# Shaping an antibody interface against archaeal Rpo5

The target was Rpo5, a subunit of archaeal DNA-directed RNA polymerase: MKRDILKHELVPDHEILAETELKKIFKDADFTQEQLPKIKIDDPVVKEIDAKVGDVLQITRKSSTAGTFVTYRIVDG

The starting binder was an antibody Fv: VH: EVKLLESGGGLVQPGGSQKLSCAASGFTFRHHYMSWVRQAPGKGLEWIGEISKGGSITNYTPSLKDKFIISRDNAKNTLYLQMSKVRSEDTALYYCARKFLGSLDYWGQGTTLTVSS VL: DIVMTQAAFSNPVTLGTSASISCRSSKSIVNNIGMNFLYWYLQKPGQSPQLLIYQGSIQASGVPDRFSSSGSGTDFTLRISRVEAEDVGVYYCAQKFLLPMTFGGGTKLEIK

A model of the two together, with the target as the first chain:
């Protein structure tokens, strides 16, 4: 049980956002997608999910005590 | 189009075991966490648990942890729910659901498990 | 476990008017930077649940903007403007801030 909780904190879920989800999620954002932190195309997680250059990923991390945190990255060459 | 089709329900005696299946199509199955959710007759929704993309991580509602095992076969695009030591309160419609962005964005039609009392 | 609480029935509404459905969580489901982990689902009679709202306020694909969600910390409201006959069903709030994921008891929308 404790190790499963720590395992969640160490292996965040990466999900590719479709254009429609991007528009909805970033509708009120003050920044452009080019300003997002980057993740390289050669990153093992990017390869695992078959993401391509220009894809925006939602990265979800869970903590048993602090709850859930979401970050975004754009795939770059 | 995304499709999830549950099967394997039916009548089971108390103390028995049953294995439910969920056949997935219309999306890349191995890219998604998957969940099981159940609904007892006339009742609300209860999350049973989830399984990670590769199958290495499972999370369960704690009261159900010892009764249910979630597994998947990505080569067959199939999600499974193994149930053991079933009781009458396990009578329900069992849904398979796809996770996307923390939500359950697509649901199957469900398969009914009936546990005789 | 985070308990999600809903009334079993909404006040009956006339077609074309607005409805509100309340949901309360036993703990905050908004993290320290304001991200909201509230979800809304609709179960129409005889159908599987369908996602309406995710991440607090974002309409799911195909869901019109007359469905909206607002709230803070522990108190949330789904608003349905211009209610249509097809909106009949049971509305569930849910959280996935902490595991296990939990649903409210559901609120049945009634139309006069």
């Amino acid at each position: 049980m404790k190790r499963d909780i720590l395992k969640h904190e160490l292996v965040p879920d990466h999900e590719i956002l479709a254009e429609t989800e991007l528009k909805k999620i970033f509708k009120d954002a003050d920044f452009t997608q080019e300003q997002l932190p980057k993740i390289k195309i050669d990153d093992p997680v990017v390869k695992e999910i078959d993401a391509k250059v220009g894809d925006v990923l939602q990265i979800t991390r869970k903590s048993s005590t602090a709850g859930t945190f979401v970050t975004y990255r754009i795939v770059d060459g | 189009e995304v499709k999830l089709l549950e099967s394997g329900g039916g009548l089971v005696q108390p103390g028995g075991s049953q294995k439910l299946s969920c056949a997935a199509s219309g999306f890349t199955f191995r890219h998604h966490y998957m969940s099981w959710v159940r609904q007892a007759p006339g009742k609300g929704l209860e999350w049973i648990g989830e399984i990670s993309k590769g199958g290495s991580i499972t999370n369960y509602t704690p009261s159900l942890k010892d009764k249910f095992i979630i597994s998947r076969d990505n080569a067959k695009n199939t999600l499974y729910l193994q149930m053991s030591k079933v009781r009458s309160e396990d009578t329900a419609l069992y849904y398979c659901a796809r996770k996307f962005l923390g939500s359950l964005d697509y649901w199957g039609q469900g398969t009914t498990l009936t546990v005789s009392s | 476990d985070i308990v999600m609480t809903q009334a079993a029935f909404s006040n009956p509404v006339t077609l074309g008017t607005s409805a509100s459905i309340s949901c309360r969580s036993s703990k905050s489901i908004v993290n320290n930077i304001g991200m909201n982990f509230l979800y809304w689902y609709l179960q129409k009679p005889g159908q599987s649940p369908q996602l309406l709202i995710y991440q607090g306020s974002i309409q799911a694909s195909g869901v019109p903007d007359r469905f909206s969600s607002s709230g803070s910390g522990t108190d949330f409201t789904l608003r349905i403007s211009r209610v249509e006959a097809e909106d009949v069903g049971v509305y569930y709030c849910a959280q996935k801030f902490l595991l296990p994921m939990t649903f409210g008891g559901g609120t049945k929308l009634e139309i006069k």

In the starting model, the heavy chain faced an acidic surface formed by target Asp13, Glu15, Glu21 and Asp50. The light chain covered the target's loop and strand from Lys62 to Val70 and reached a helix at Lys24 and Ile25.

None of these binders was made or assayed; all structures and outcomes were computed. Numbering is sequential along each chain. Binder residues are marked heavy or light, and unmarked residues belong to the target. Each trial was compared with the best design so far, called the working design.

## The heavy-chain loops and their light-chain neighbours

Trial 1 combined heavy Leu101Phe with light Tyr54Phe. The leucine, in CDR-H3, lay against Glu15, Leu17, Glu21 and Gln58, its backbone hydrogen-bonded to Glu15. The framework tyrosine grazed the helix. The variant came out far behind in the prediction and had no reliable binding orientation, so the effects of added bulk and a lost hydroxyl could not be separated.

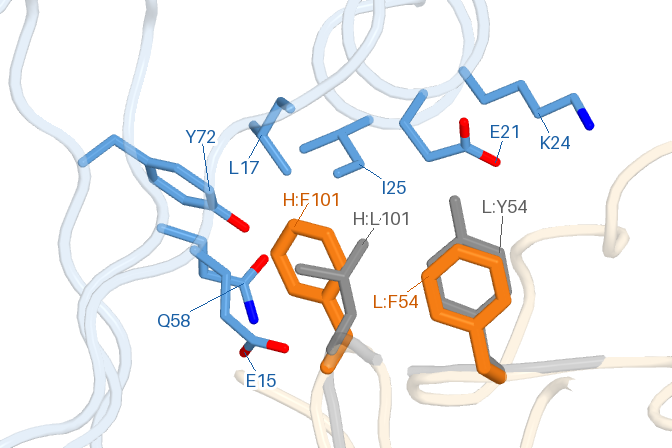
Heavy Leu101Phe and light Tyr54Phe overlaid on the earlier pose, with old side chains gray, new ones orange, and target residues including Glu15, Glu21 and Lys24 blue. Each close-up shows one of several predicted models, with close polar atoms joined by dashes; the text goes by what most predictions agree on, which may be fewer bonds.

Trial 2 paired heavy Leu101Asp, at the same leucine, with light Gln55Asp, replacing a CDR-L2 hydrogen-bond partner of Gln58. The edits were predicted to impair binding severely, and the model could not place the antibody with confidence. Additional carboxylates plausibly suited this acidic surface poorly.

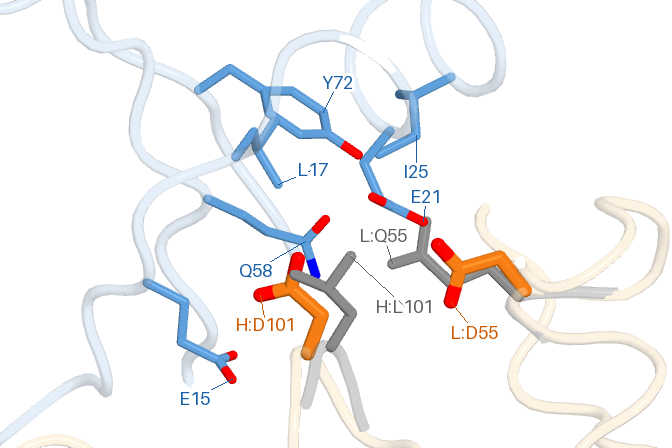
Heavy Leu101Asp and light Gln55Asp overlaid on the earlier pose, near target Glu15, Glu21 and Gln58.

In trial 3, heavy Lys53Arg accompanied light Phe37Leu. The CDR-H2 lysine formed a salt bridge with Asp13 and hydrogen-bonded to the His14 backbone; the CDR-L1 phenylalanine covered Thr68 and Val70. Predicted binding was about unchanged, and the working design stayed. Arginine kept both bonds and reached Ile49. Leucine lost Val70, while light Asn32 gained Phe69 and a bond to the Val70 backbone. Gains and losses may have cancelled.

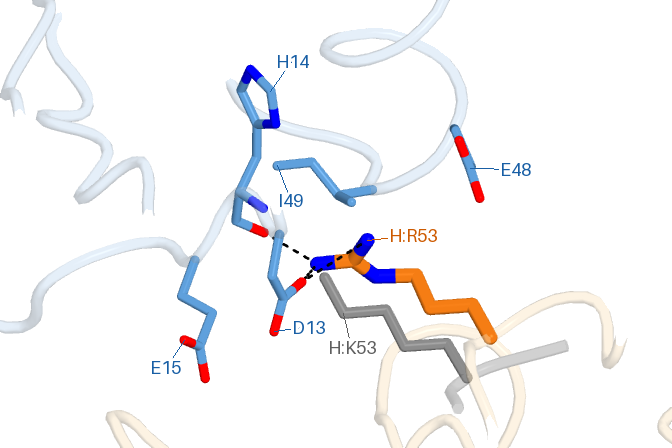
Heavy Lys53Arg beside target Asp13, His14 and Ile49.

## CDR-L1 and the target strand

Trial 4 introduced light Asn31Tyr and light Phe37Asn, replacing a hydrogen-bond partner of the Thr68 backbone and the ring over Thr68 and Val70. By the model, the variant was far less likely to bind. No dependable complex emerged; perhaps the strand could not accommodate the exchange of polar and aromatic positions.

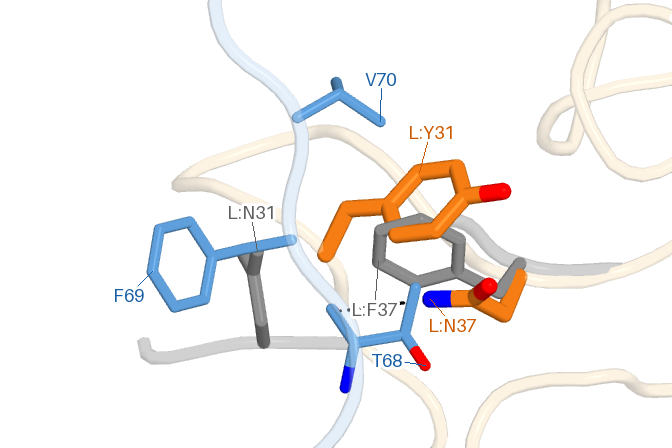
Light Asn31Tyr and light Phe37Asn beside target Thr68, Phe69 and Val70.

Trial 5 joined light Phe37Leu to heavy Phe100Gly, removing a CDR-H3 ring that rested on Glu15 and Glu21. This pair fell far behind in the prediction. Glycine scarcely reached Glu15, and neighbouring heavy Leu101 lost its packing against Glu15, Leu17 and Gln58. Since the light-chain edit had been tolerated in trial 3, a loosened CDR-H3 was the likelier cause.

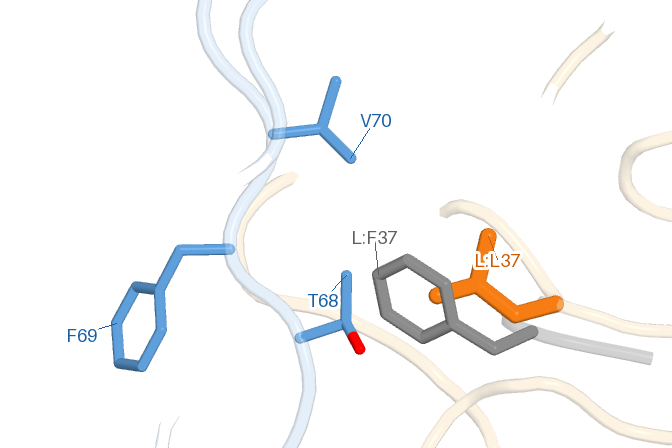
Light Phe37Leu beside target Thr68, Phe69 and Val70.

Trial 6 combined light Phe37Leu with light Asn32Gln, whose original asparagine had no steady target contact. The edits were predicted to improve binding, and both entered the working design. Leucine retained Thr68, glutamine met Phe69 and hydrogen-bonded to the Val70 backbone, and light Ile33 gained Val70. The loop may have fitted the strand better, although similar contacts had brought no gain in trial 3.

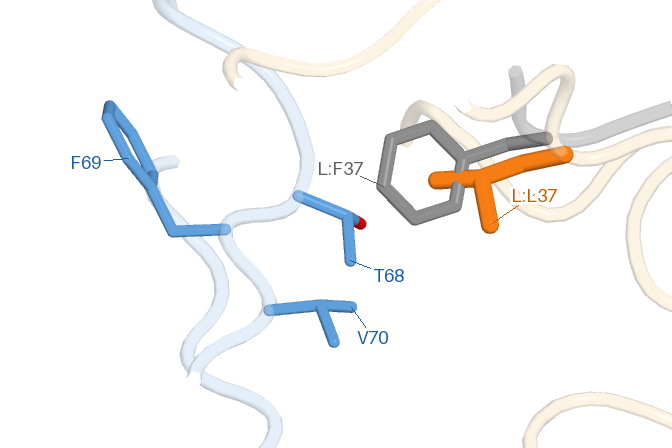
Light Phe37Leu with the target strand from Thr68 to Val70.

## The rim and centre of the site

Trial 7 made heavy His31Lys and light Gln32Asp. The CDR-H1 histidine touched Ile49 and hydrogen-bonded to Asp50 and the Glu48 backbone; the glutamine held Phe69 and Val70. The variant came out behind in the prediction. Lysine bonded to the Ile49 backbone in place of the histidine's partners. Aspartate kept Phe69 but lost the Val70 bond, possibly because it was too short.

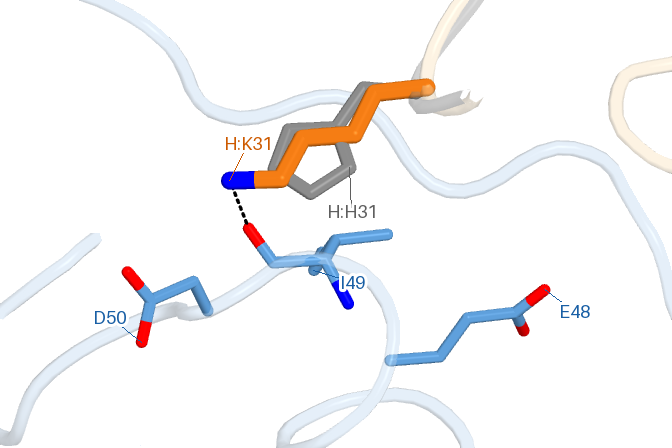
Heavy His31Lys beside target Glu48, Ile49 and Asp50.

In trial 8, heavy Arg30Tyr replaced the salt-bridge partner of Asp50, and heavy Leu101Lys replaced the leucine against Glu15, Leu17 and Gln58. Binding became far less likely, by the model, with no trustworthy docking arrangement. Losing the ion pair or forcing a charge against nonpolar Leu17 could each have contributed.

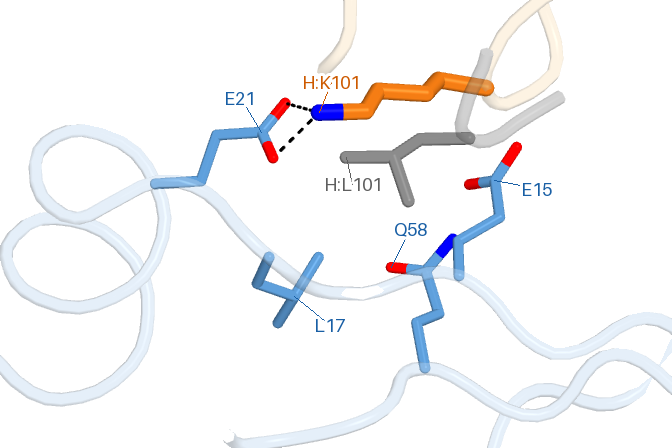
Heavy Leu101Lys near target Glu15, Leu17, Glu21 and Gln58.

Trial 9 tested heavy Gly54Pro and heavy Ser56Gly at CDR-H2 positions without lasting target contacts. The prediction stayed about level, and neither edit was kept. Proline touched Glu9 and the glycine backbone hydrogen-bonded to it, but these peripheral contacts apparently added little.

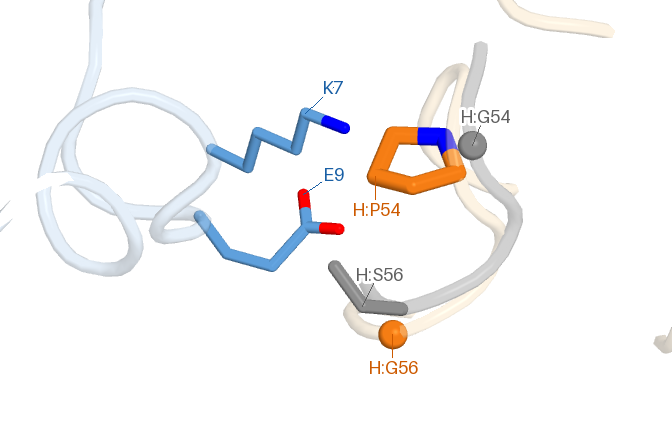
Heavy Gly54Pro and heavy Ser56Gly near target Lys7 and Glu9.

Light Met35Tyr and light Lys96Thr made up trial 10. The methionine touched Val70, while the CDR-L3 lysine sat near the like-charged Lys62 and bonded through its backbone to Thr68. The pair was predicted to impair binding. Threonine kept the backbone bond, but tyrosine engaged Ile25 instead of Val70, and light Gln59 lost its bond to Lys24. This rearrangement may have outweighed any relief of repulsion.

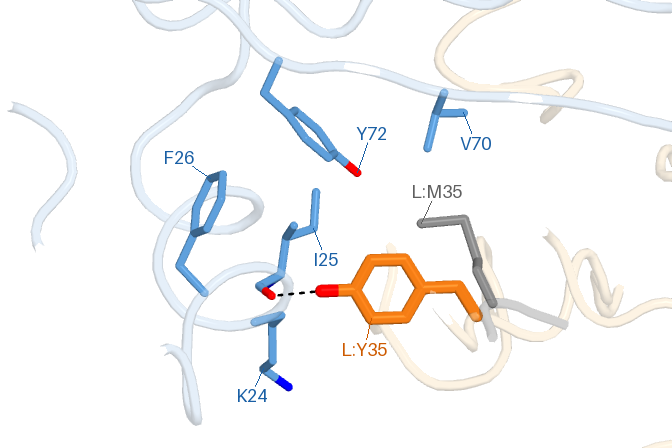
Light Met35Tyr near target Lys24, Ile25 and Val70.

Trial 11 coupled heavy Ile57Leu, at a position with no steady contact, to light Ile33Arg, where isoleucine rested on Val70. The model rated the variant less likely to bind. Leucine remained unengaged, arginine reached Val70 and Tyr72, and heavy His31 lost its hydrogen bond to Asp50. A charge may have suited that nonpolar patch poorly.

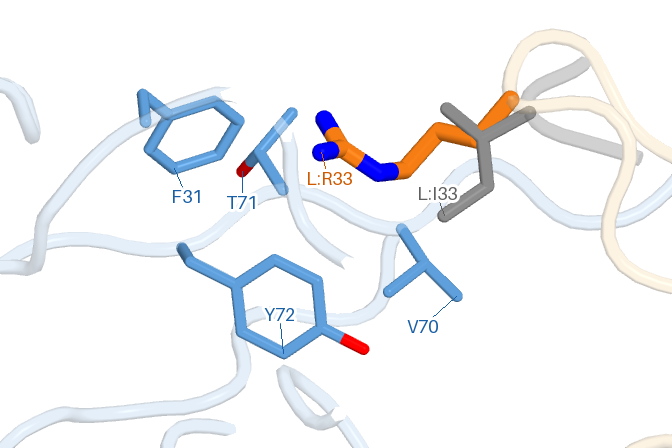
Light Ile33Arg beside target Val70 and Tyr72.

## CDR-H3, CDR-L3 and the surface around Lys62

Trial 12 made heavy Tyr33Phe, at the ring against Asp13, and heavy Leu101Ile, at the leucine against Glu15, Leu17 and Gln58. The variant finished behind the working design in the prediction. Phenylalanine still touched Asp13, but isoleucine missed Leu17. Branching nearer the backbone may have spoiled the fit, though the missing hydroxyl could also have mattered.

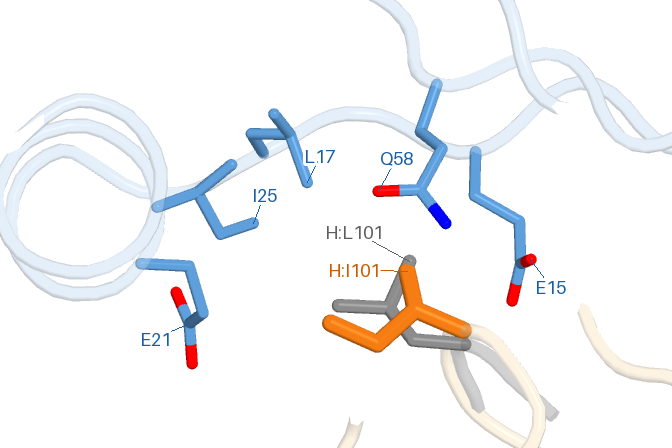
Heavy Leu101Ile beside target Glu15, Leu17 and Gln58.

Trial 13 paired heavy Gly102Leu with light Lys96Gln. The glycine had no regular target partner, and the lysine lay close to Lys62. The variant came out ahead in the prediction and became the working design. Leucine settled against Thr60 and Lys62, while glutamine hydrogen-bonded to Lys62 and preserved the backbone bond to Thr68. Together they probably filled a gap and exchanged repulsion for attraction.

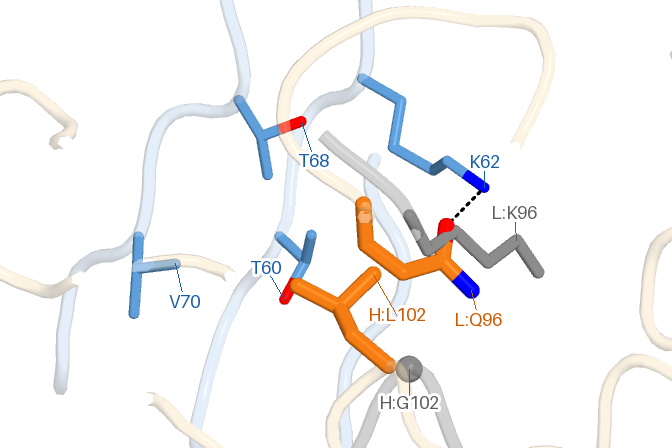
Light Lys96Gln and heavy Gly102Leu around target Thr60, Lys62 and Thr68.

In trial 14, heavy Glu50Ser replaced a salt-bridge partner of Lys62, and heavy Leu102Tyr replaced the leucine on Thr60 and Lys62. These edits were predicted to impair binding. Tyrosine kept those contacts and added Asp13, but serine held nothing, and light Gln96 bonded to Lys62 through its backbone instead of its side chain. Extra packing seemingly failed to repay the lost ion pair.

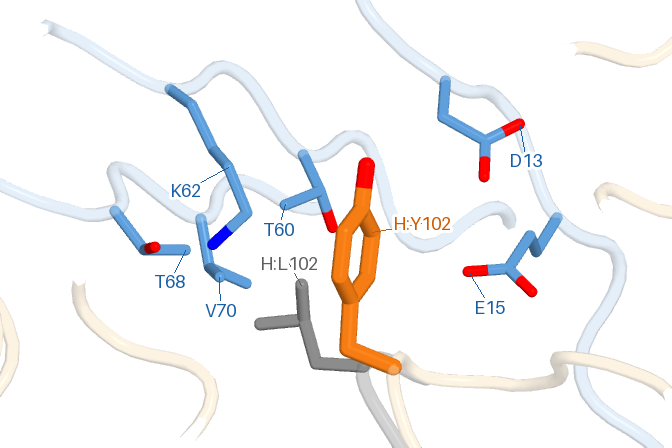
Heavy Leu102Tyr near target Asp13, Thr60 and Lys62.

Trial 15 introduced light Gln32Glu and light Phe97Tyr. The glutamine engaged Phe69 and Val70; the phenylalanine lay over Gly67 and bonded through its backbone to Thr68. Predicted binding hardly moved, leaving the working design unchanged. All these contacts survived. Glutamate's retention of the Val70 bond suggested that aspartate had lost it through length rather than charge.

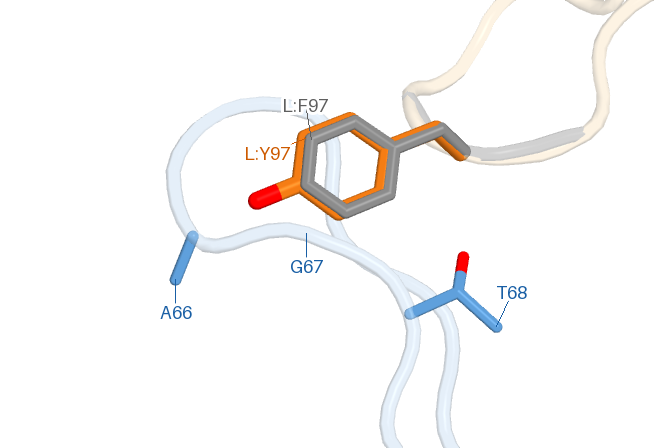
Light Phe97Tyr beside target Ala66, Gly67 and Thr68.

## The acidic surface from Asp13 to Glu21

Trial 16 combined heavy Lys53His with light Tyr54Asn. The lysine held Asp13 and the His14 backbone, and the tyrosine brushed Glu21 and Lys24. By the model, this variant was less likely to bind. Histidine made only a hydrogen bond to Asp13, and asparagine lost touch with the helix. The missing salt bridge was a plausible cost.

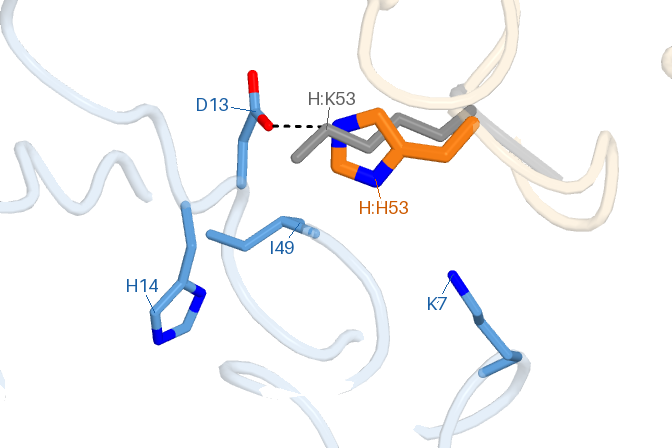
Heavy Lys53His beside target Asp13 and His14.

Trial 17 tested heavy Tyr33Trp against Asp13 and heavy Leu101Phe, where leucine met Glu15, Leu17, Glu21 and Gln58. The prediction put the pair behind. Both larger residues kept their partners, but heavy Phe100 lost Glu15, perhaps through crowding. Unlike in trial 1, the phenylalanine variant still docked, though both its companion edit and the working design differed.

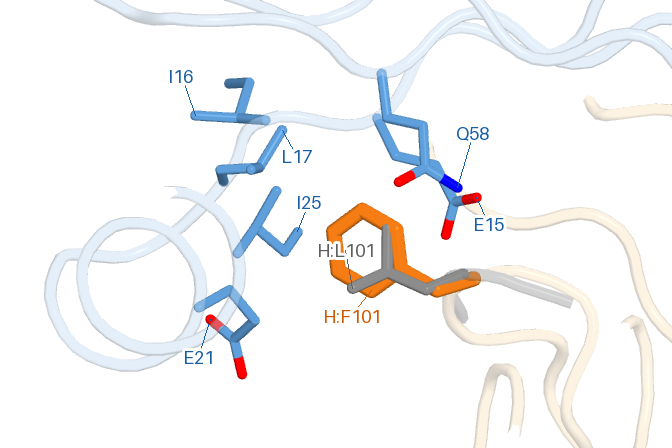
Heavy Leu101Phe among target Glu15, Leu17, Glu21 and Gln58.

Trial 18 made heavy Lys99Arg and heavy Phe100His. The lysine sat near Lys62, no longer forming its original salt bridge with Asp13, and the phenylalanine leaned on Glu15 and Glu21. The pair was predicted to improve binding and was kept. Arginine formed a salt bridge with Asp13 while remaining near Lys62. Histidine hydrogen-bonded to both glutamates and still rested on Glu21, although light Gln55 lost its bond to Gln58. Jointly, the new donors probably matched the carboxylates better.

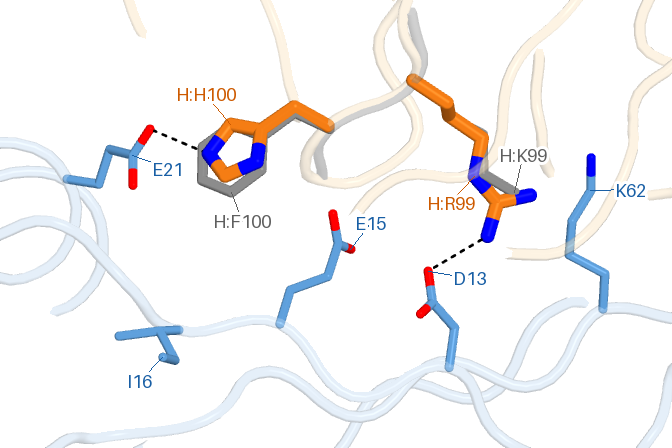
Heavy Phe100His and heavy Lys99Arg near target Asp13, Glu15, Glu21 and Lys62.

## The whole interface

The design from trial 18 was the best overall, far ahead of the start in the prediction and with a confidently modelled interface. It carried Lys99Arg, Phe100His and Gly102Leu in the heavy chain, and Asn32Gln, Phe37Leu and Lys96Gln in the light chain.

Its sequence was: VH: EVKLLESGGGLVQPGGSQKLSCAASGFTFRHHYMSWVRQAPGKGLEWIGEISKGGSITNYTPSLKDKFIISRDNAKNTLYLQMSKVRSEDTALYYCARRHLLSLDYWGQGTTLTVSS VL: DIVMTQAAFSNPVTLGTSASISCRSSKSIVNQIGMNLLYWYLQKPGQSPQLLIYQGSIQASGVPDRFSSSGSGTDFTLRISRVEAEDVGVYYCAQQFLLPMTFGGGTKLEIK

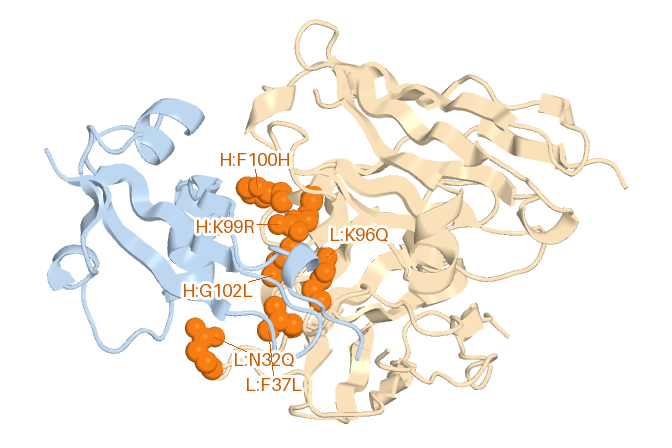
The final complex, with the target pale blue, the binder pale orange, and side chains that differ from the start as orange spheres.

The predictions favored positive charges and hydrogen-bond donors facing the acidic surface: heavy Lys53 and heavy Arg99 at Asp13, heavy His100 at Glu15 and Glu21, and heavy Arg30 and heavy His31 at Asp50. They favored leucines at heavy 101 and 102 for packing against Leu17 and Thr60, with acidic heavy Glu50 and neutral light Gln96 around Lys62. Along the Thr68 to Val70 strand, light Asn31 and light Gln32 supplied amides for the target backbone, while light Ile33, light Met35 and light Leu37 supplied nonpolar cover.

Because edits came in pairs, individual preferences remained inferences. Within that limit, the predictions favored avoiding glycine at heavy 100, charge or altered shape at heavy 101, a shortened side chain at light 32, bulky polar replacements over Val70, and the loss of salt bridges to Asp13, Asp50 or Lys62.